Scientist: The target is a DUF4230 domain-containing protein from Clostridium, with this sequence: MINEIKDVNKLIPLEIELSETLTVDNTYFNLDIFKKSKKITFFANCSYSIDFSTLSTNNIKIDNSNKEIYITIPKIDIFSIDIDENKTIYGDTEVGLLRFGDLKLSSEEINEIYINANDMFSKKMNNQDFYTQTLKNAENSLESLLFNLTGEHYDINLTLS

The starting design is a 63-residue minibinder: MKKKKLTKEELVELIIAFAAFRQKYYKDGKYYKSPNGGRFDPEDEYQEEIIKPLKELFKELMK

The predicted pose of the binder on its target:
Amino acid sequence: MINEIKDVNKLIPLEIELSETLTVDNTYFNLDIFKKSKKITFFANCSYSIDFSTLSTNNIKIDNSNKEIYITIPKIDIFSIDIDENKTIYGDTEVGLLRFGDLKLSSEEINEIYINANDMFSKKMNNQDFYTQTLKNAENSLESLLFNLTGEHYDINLTLS
Amino acid sequence: MKKKKLTKEELVELIIAFAAFRQKYYKDGKYYKSPNGGRFDPEDEYQEEIIKPLKELFKELMK
Repeated sequence: MINEIKDVNKLIPLEIELSETLTVDNTYFNLDIFKKSKKITFFANCSYSIDFSTLSTNNIKIDNSNKEIYITIPKIDIFSIDIDENKTIYGDTEVGLLRFGDLKLSSEEINEIYINANDMFSKKMNNQDFYTQTLKNAENSLESLLFNLTGEHYDINLTLS
Repeated sequence: MKKKKLTKEELVELIIAFAAFRQKYYKDGKYYKSPNGGRFDPEDEYQEEIIKPLKELFKELMK
């Protein structure tokens, strides 16, 4: 019985670096800078997960004759959005040496900028091509697992319910 | 033993354990990023940290 493993049962099949440019101005989130507009380009390592904790025999169909396995999963989730502060670009090319400190932002304003950046990355991650690649990587990982355990190649087909 | 058919029950147990081991290994920072997305680990660590424990689980399931 593997009860302790059920608390942490996510496969993380895809991690990808994305970039987003946020315009900080008077319309969205910073009262103190409403007369200024600055561009900040963020880079983030973004990952997707599949949670297998609710997997049951009802989700699986095995065709042993053809070595085909069909598995239905409930969803693919965003696992993490990890902004790399070392890659962040502030301002345009002529003033690319600007930093958050140069903008004299409050801690609340800085937090709001990061919240908006995360939202932009989350929306960018809502991308069918990235979901398709996540499924394919997961299928490949499970096929490799079964080959290591049984010596036989199974075709694994993951679908969303 | 080599020709025993894989059951749905065994597969559920193996997949859940596999995901848990991969997630733990991911959090410990032992995975390497690929240049084109996706994650991989060195073959010897994959065999020792993931495959070897799962082979033991598989043997127990096949009893």

How does it sit?

Colleague: Its first helix lies along a largely hydrophobic surface. Binder L11 meets target I60, I62, I69 and L146, binder I15 meets target F52, L55 and L142, and binder F18 meets target L11, S141, L142 and L145. The helix's far end reaches the target loop from V8 to I12. Two short binder strands approach target E15, and the second helix rests against target N148 and L149. All the structures and effects here are computational predictions, with no experiment to confirm them.

Scientist: What happens with K8->E and Q23->Y, both in the first helix?

Colleague: The pair is predicted to improve binding and becomes the parent. Binder E8 stays against target T57, I60 and I62, moving its hydrogen bond from the backbone of I60 to that of I62. Y23 gives up glutamine's hydrogen bonds to the target's N9 and K10 backbone, but reaches I12 and F79 while keeping V8. An aromatic ring plausibly suits that hydrophobic patch, though either mutation could be responsible.

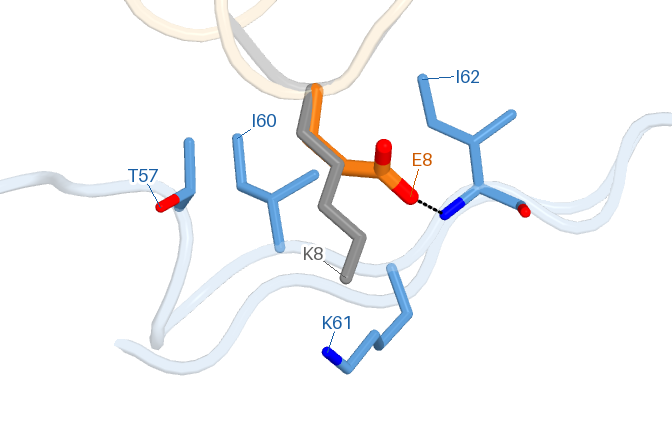
K8->E beside target T57, I60, K61 and I62, with the old side chain gray, the new one orange and target residues blue. Only one of the repeated predictions is pictured each time, with dashes for its possible hydrogen bonds; a bond that most other predictions lack is treated as absent in the text.

Scientist: And I51->H with F58->T in the second helix?

Colleague: That is a predicted loss. H51 adds a hydrogen bond to target N148, while binder Q47 loses its own. F58 covers target L149 and T150, whereas the smaller threonine only grazes L149, so reduced hydrophobic burial is a likely cost.

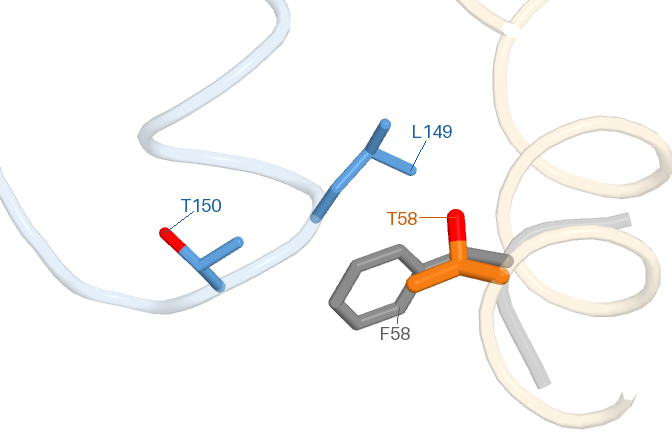
F58->T near target L149 and T150.

Scientist: What about A20->P in the first helix and Y46->V in the second?

Colleague: They are predicted to impair binding severely. P20 gains contact with target V8, but binder Y23 loses V8 and Y26 loses target I12. Proline lacks the amide hydrogen a helix needs and may distort this stretch. V46 also gives up tyrosine's faint contact with target S144, L145 and N148.

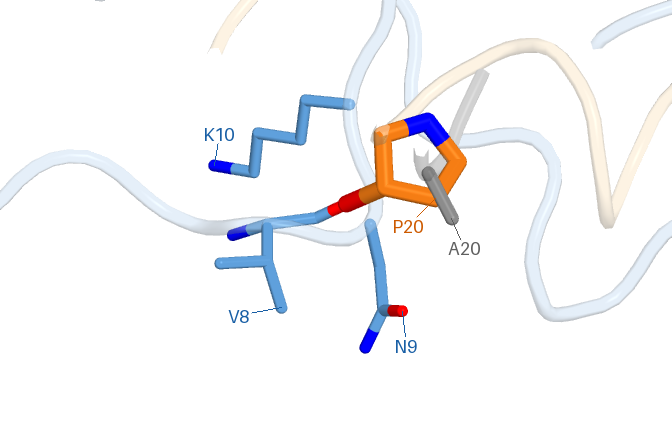
A20->P near target V8, N9 and K10.

Scientist: Suppose the second helix takes Y46->E and L54->F.

Colleague: Predicted binding falls. F54 meets target L145 more fully than leucine does, but E46 has no lasting target contact. Binder G37 and R39 also release target E15, and the G37–G38 backbone bonds to target N140 and S141 instead. That rearrangement may outweigh the extra packing.

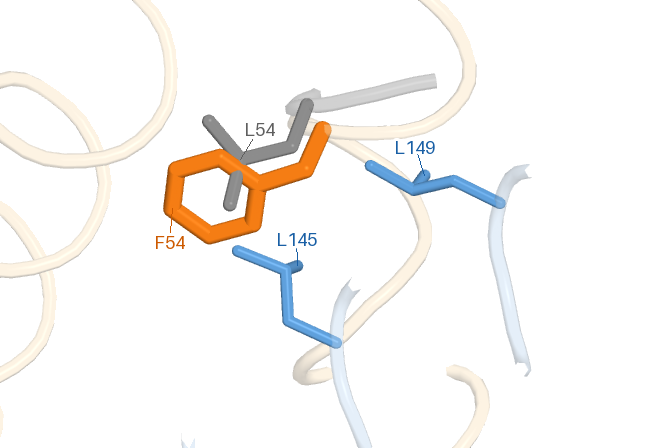
L54->F near target L145 and L149.

Scientist: How do F18->Y and Y23->K fare in the first helix?

Colleague: They bring a predicted loss. Y18 keeps phenylalanine's neighbors and adds a hydrogen bond to target S141. K23 still reaches target V8 and F79 but loses I12. Lysine may cover that patch poorly, or the new hydroxyl may be awkward among leucines; this mutant cannot separate the two.

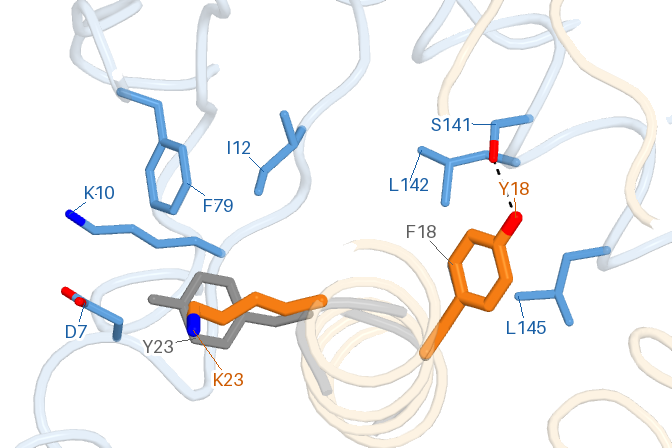
F18->Y and Y23->K with target residues including I12, F79, S141, L142 and L145.

Scientist: Take Y32->L in the first strand and G37->Y in the following loop.

Colleague: Predicted binding is essentially unchanged, so the parent stays. Neither residue at 32 engages the target. Y37 only brushes target E15 and N137, and both glycine's backbone bond and binder R39's salt bridge to E15 disappear. Those links seem dispensable here.

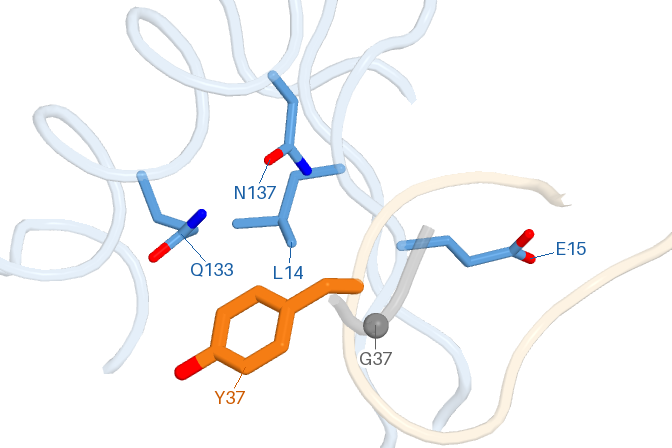
G37->Y near target L14, E15, Q133 and N137.

Scientist: What of F18->W, with Q47->M in the second helix?

Colleague: They make no appreciable predicted difference, and neither is kept. W18 touches the same target residues as phenylalanine, suggesting room for a larger ring. M47 loses glutamine's hydrogen bond to target N148, while binder F40 picks up target I12 and P13, so effects may cancel.

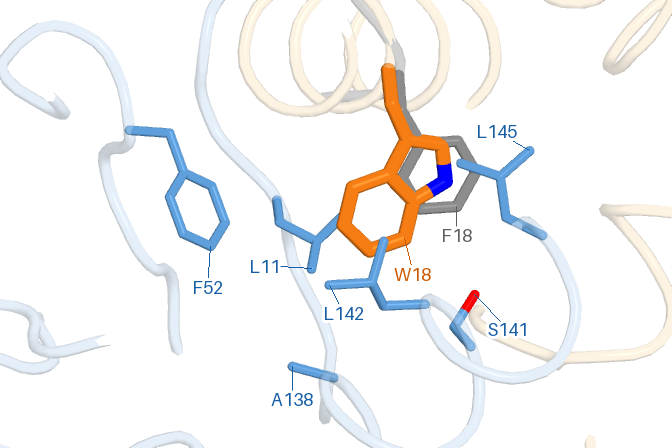
F18->W among target L11, F52, S141, L142 and L145.

Scientist: And F18->L, with K5->L in the opening loop?

Colleague: This mutant is predicted to impair binding. L5 sits more closely against target N64, but L18 retains only L145, losing target L11, S141 and L142. Leucine probably cannot span the pocket as a ring does.

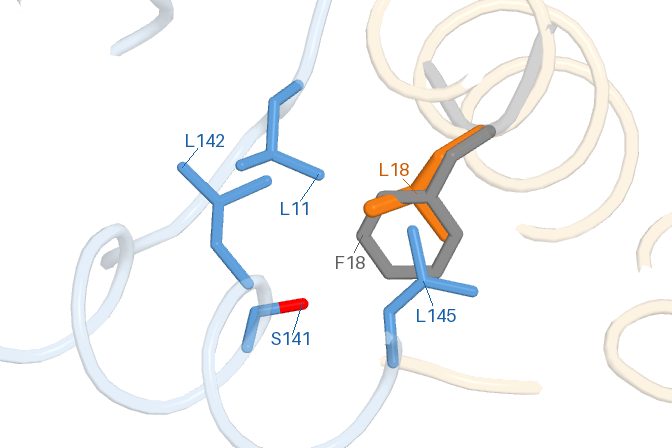
F18->L near target L11, S141, L142 and L145.

Scientist: What do G37->T in the loop and L54->M in the second helix do?

Colleague: They give a predicted gain, and this mutant is the new parent. M54 settles against target L145, which leucine only grazes. T37 trades glycine's backbone bond with target E15 for slight contact with N137, and binder R39 loses its salt bridge. Flexible methionine may fit L145 well, but phenylalanine reaches it too in a losing mutant, so that contact alone guarantees nothing.

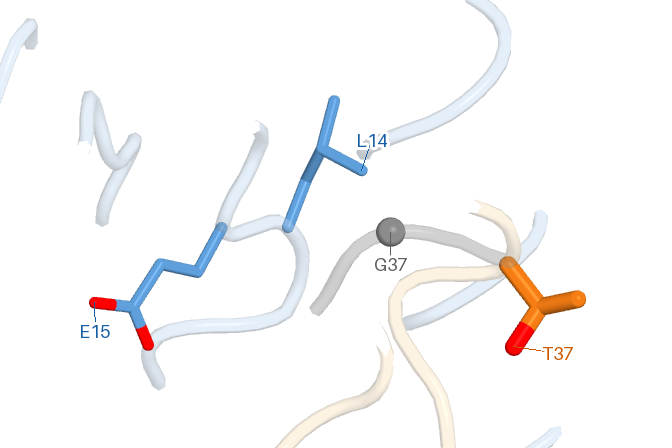
G37->T near target L14 and E15.

Scientist: How about K5->M, with Y31->E in the first strand?

Colleague: The prediction stays about level, so the parent stands. M5 lies against target N64 just as lysine does. E31 drops tyrosine's hydrogen bond to the backbone of target I12, apparently at little cost.

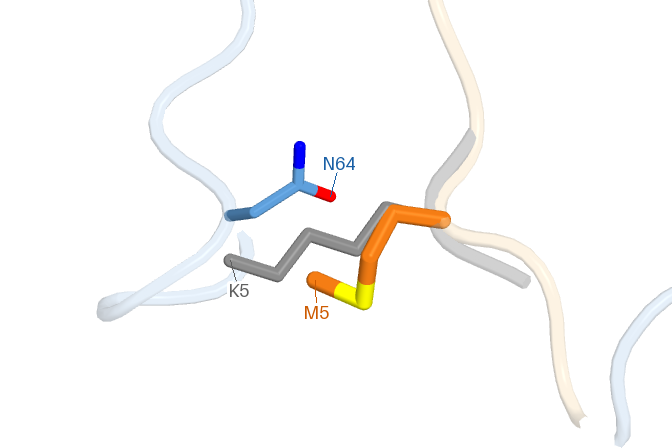
K5->M beside target N64.

Scientist: What follows from E8->P in the first helix and K33->M in the first strand?

Colleague: Neither a gain nor a loss is predicted, and the parent is retained. P8 keeps target T57, I60 and I62, losing K61 and the hydrogen bond to I62. Proline is generally easier to accommodate at a helix's start than in its middle. M33 merely skims target S141, where lysine has no stable contact in this parent.

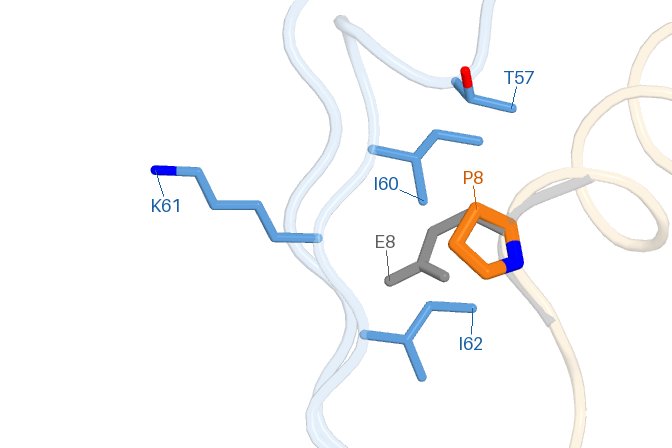
E8->P beside target T57, I60, K61 and I62.

Scientist: And L11->M with F21->L, both in the first helix?

Colleague: Predicted binding holds steady, and these are not carried forward. Binder M11 keeps target I60, I69 and L146 but loses I62, so the pocket seems to accept another hydrophobic chain of similar size. Position 21 stays clear of the target either way.

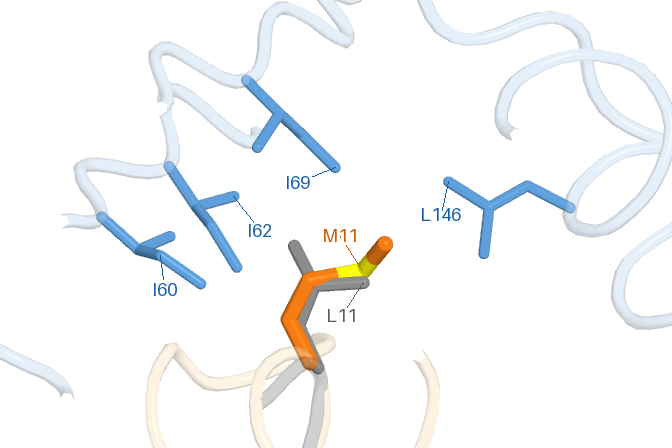
L11->M among target I60, I62, I69 and L146.

Scientist: Consider R22->Q in the first helix and F40->L in the second strand.

Colleague: These are predicted to improve binding, and both enter the parent. Q22 keeps arginine's contact with target L11. L40 rests against target I12 and E15, where the parent's phenylalanine has no firm contact. Binder G38 now pairs its backbone with E15, K33 touches E15, and R39 reaches target N137. The smaller leucine may let the strands seat more closely, though Q22 could contribute.

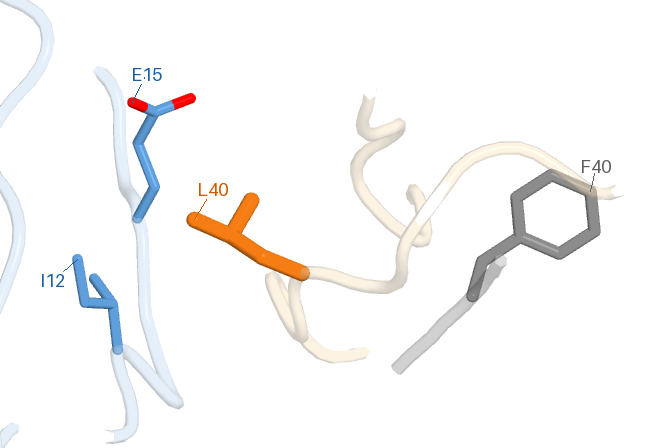
F40->L near target I12 and E15, with the old binder laid onto the new pose.

Scientist: What about K3->R near the N-terminus and T37->V in the loop?

Colleague: The predicted loss is large. Position 3 is away from the target with either residue. In this parent T37's backbone hydrogen-bonds to target N137; V37 loses that, and binder K33 and G38 let go of target E15. Valine has nearly threonine's shape, so the missing hydroxyl may matter indirectly, by helping to set the loop's conformation.

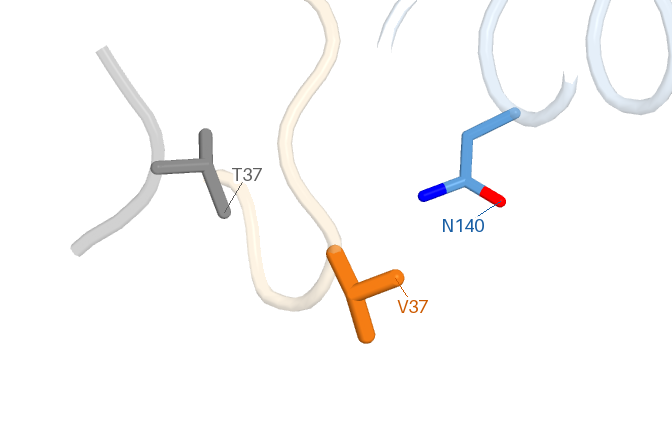
T37->V near target N140, with the old binder laid onto the new pose.

Scientist: And T37->Y, with T7->I just before the first helix?

Colleague: Binding is predicted to weaken. I7 grazes target I62 as threonine does. Y37 loses the bond to target N137, and the contacts of binder K33, G38 and R39 go too. Tyrosine is tolerated in place of glycine earlier, so the cost probably lies in undoing this parent's strand arrangement.

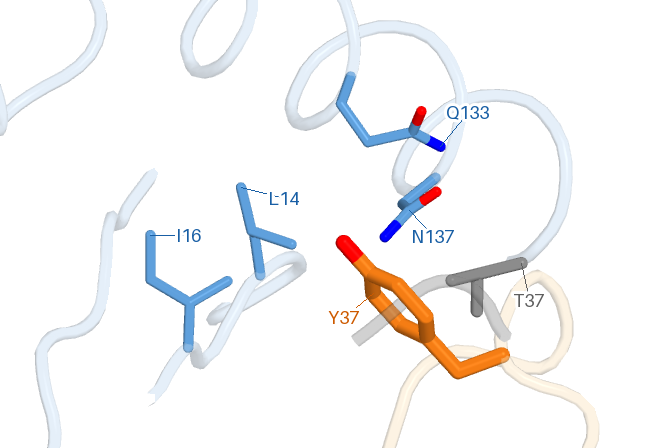
T37->Y near target L14, I16, Q133 and N137.

Scientist: How does R39->I in the second strand do with K55->R in the second helix?

Colleague: The pair is predicted to impair binding. R55 keeps target L149 and adds a hydrogen bond to N148. But I39 loses arginine's contact with target N137, binder T37 loses its bond there, and K33 leaves target E15. Loosened strands are a plausible cause.

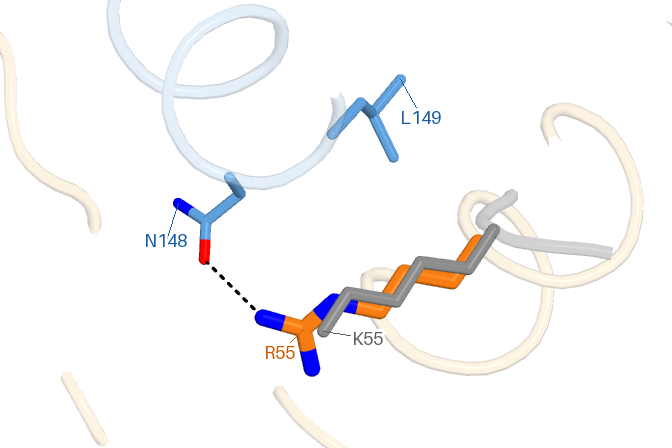
K55->R beside target N148 and L149.

Scientist: What about D41->E in the second strand and K55->Q?

Colleague: A loss is predicted. Q55 still lies against target L149. E41 gives up aspartate's slight contact with target S141, and neighboring L40 loses target I12. These modest changes do not clearly explain the result.

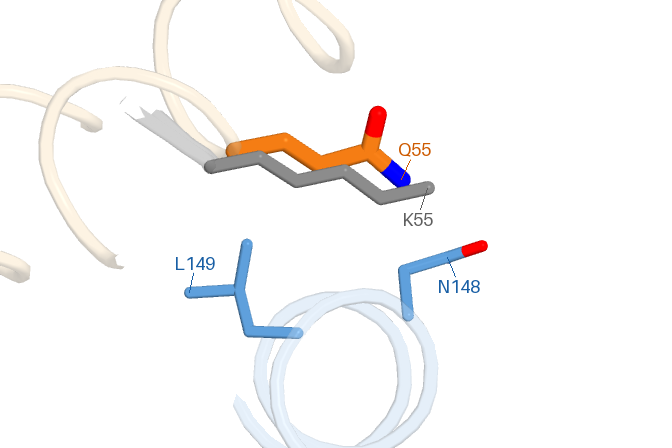
K55->Q beside target N148 and L149.

Scientist: And A19->D in the first helix, with G38->N in the second strand?

Colleague: They are predicted to impair binding greatly, and the binder shifts position. A19 fits against target N9, K10 and L11. D19 keeps L11 and bonds to the backbone of target F52, but brings its negative charge close to target D51. N38 loses glycine's backbone pairing with target E15. Charge repulsion and a disrupted strand could both contribute.

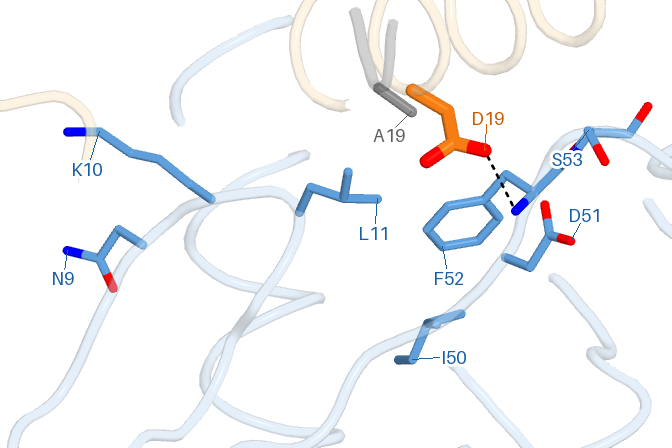
A19->D among target residues including N9, K10, L11, D51 and F52.

Scientist: Which design comes out best overall?

Colleague: The one carrying K8->E, R22->Q, Q23->Y, G37->T, F40->L and L54->M. Its predicted binding is far better than the starting design's, and its interface is modelled with confidence.

Its sequence is: MKKKKLTEEELVELIIAFAAFQYKYYKDGKYYKSPNTGRLDPEDEYQEEIIKPMKELFKELMK

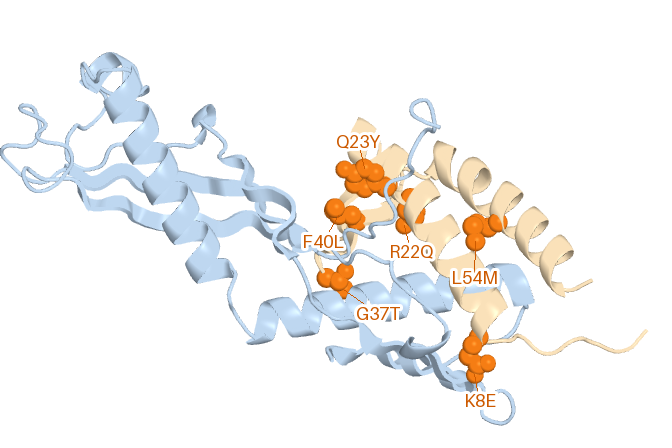
The final complex, with the target pale blue, the binder pale orange and side chains that differ from the start as orange spheres.

Scientist: So what does this target want from a binder?

Colleague: Because the mutations come in pairs, individual preferences are inferences. The predictions favor a hydrophobic face on the first helix: leucine or methionine at binder 11 against target I60, I69 and L146, isoleucine at 15 against target F52, L55 and L142, and phenylalanine or tryptophan at 18. They favor small alanine at 19, and tyrosines at 23 and 26 over target I12 and F79.

Around the strands, they favor T37, G38, R39 and L40, which hold the binder against target I12, E15 and N137. On the second helix, M54 and F58 cover target L145, L149 and T150, with lysine retained at 55.

They disfavor proline in the middle of the first helix, negative charge near target D51, smaller side chains at 18 or 58, and disturbing the 37–40 stretch once it is seated. An added hydrogen bond to target S141 or N148 is not enough by itself, since each appears in mutants predicted to bind less well.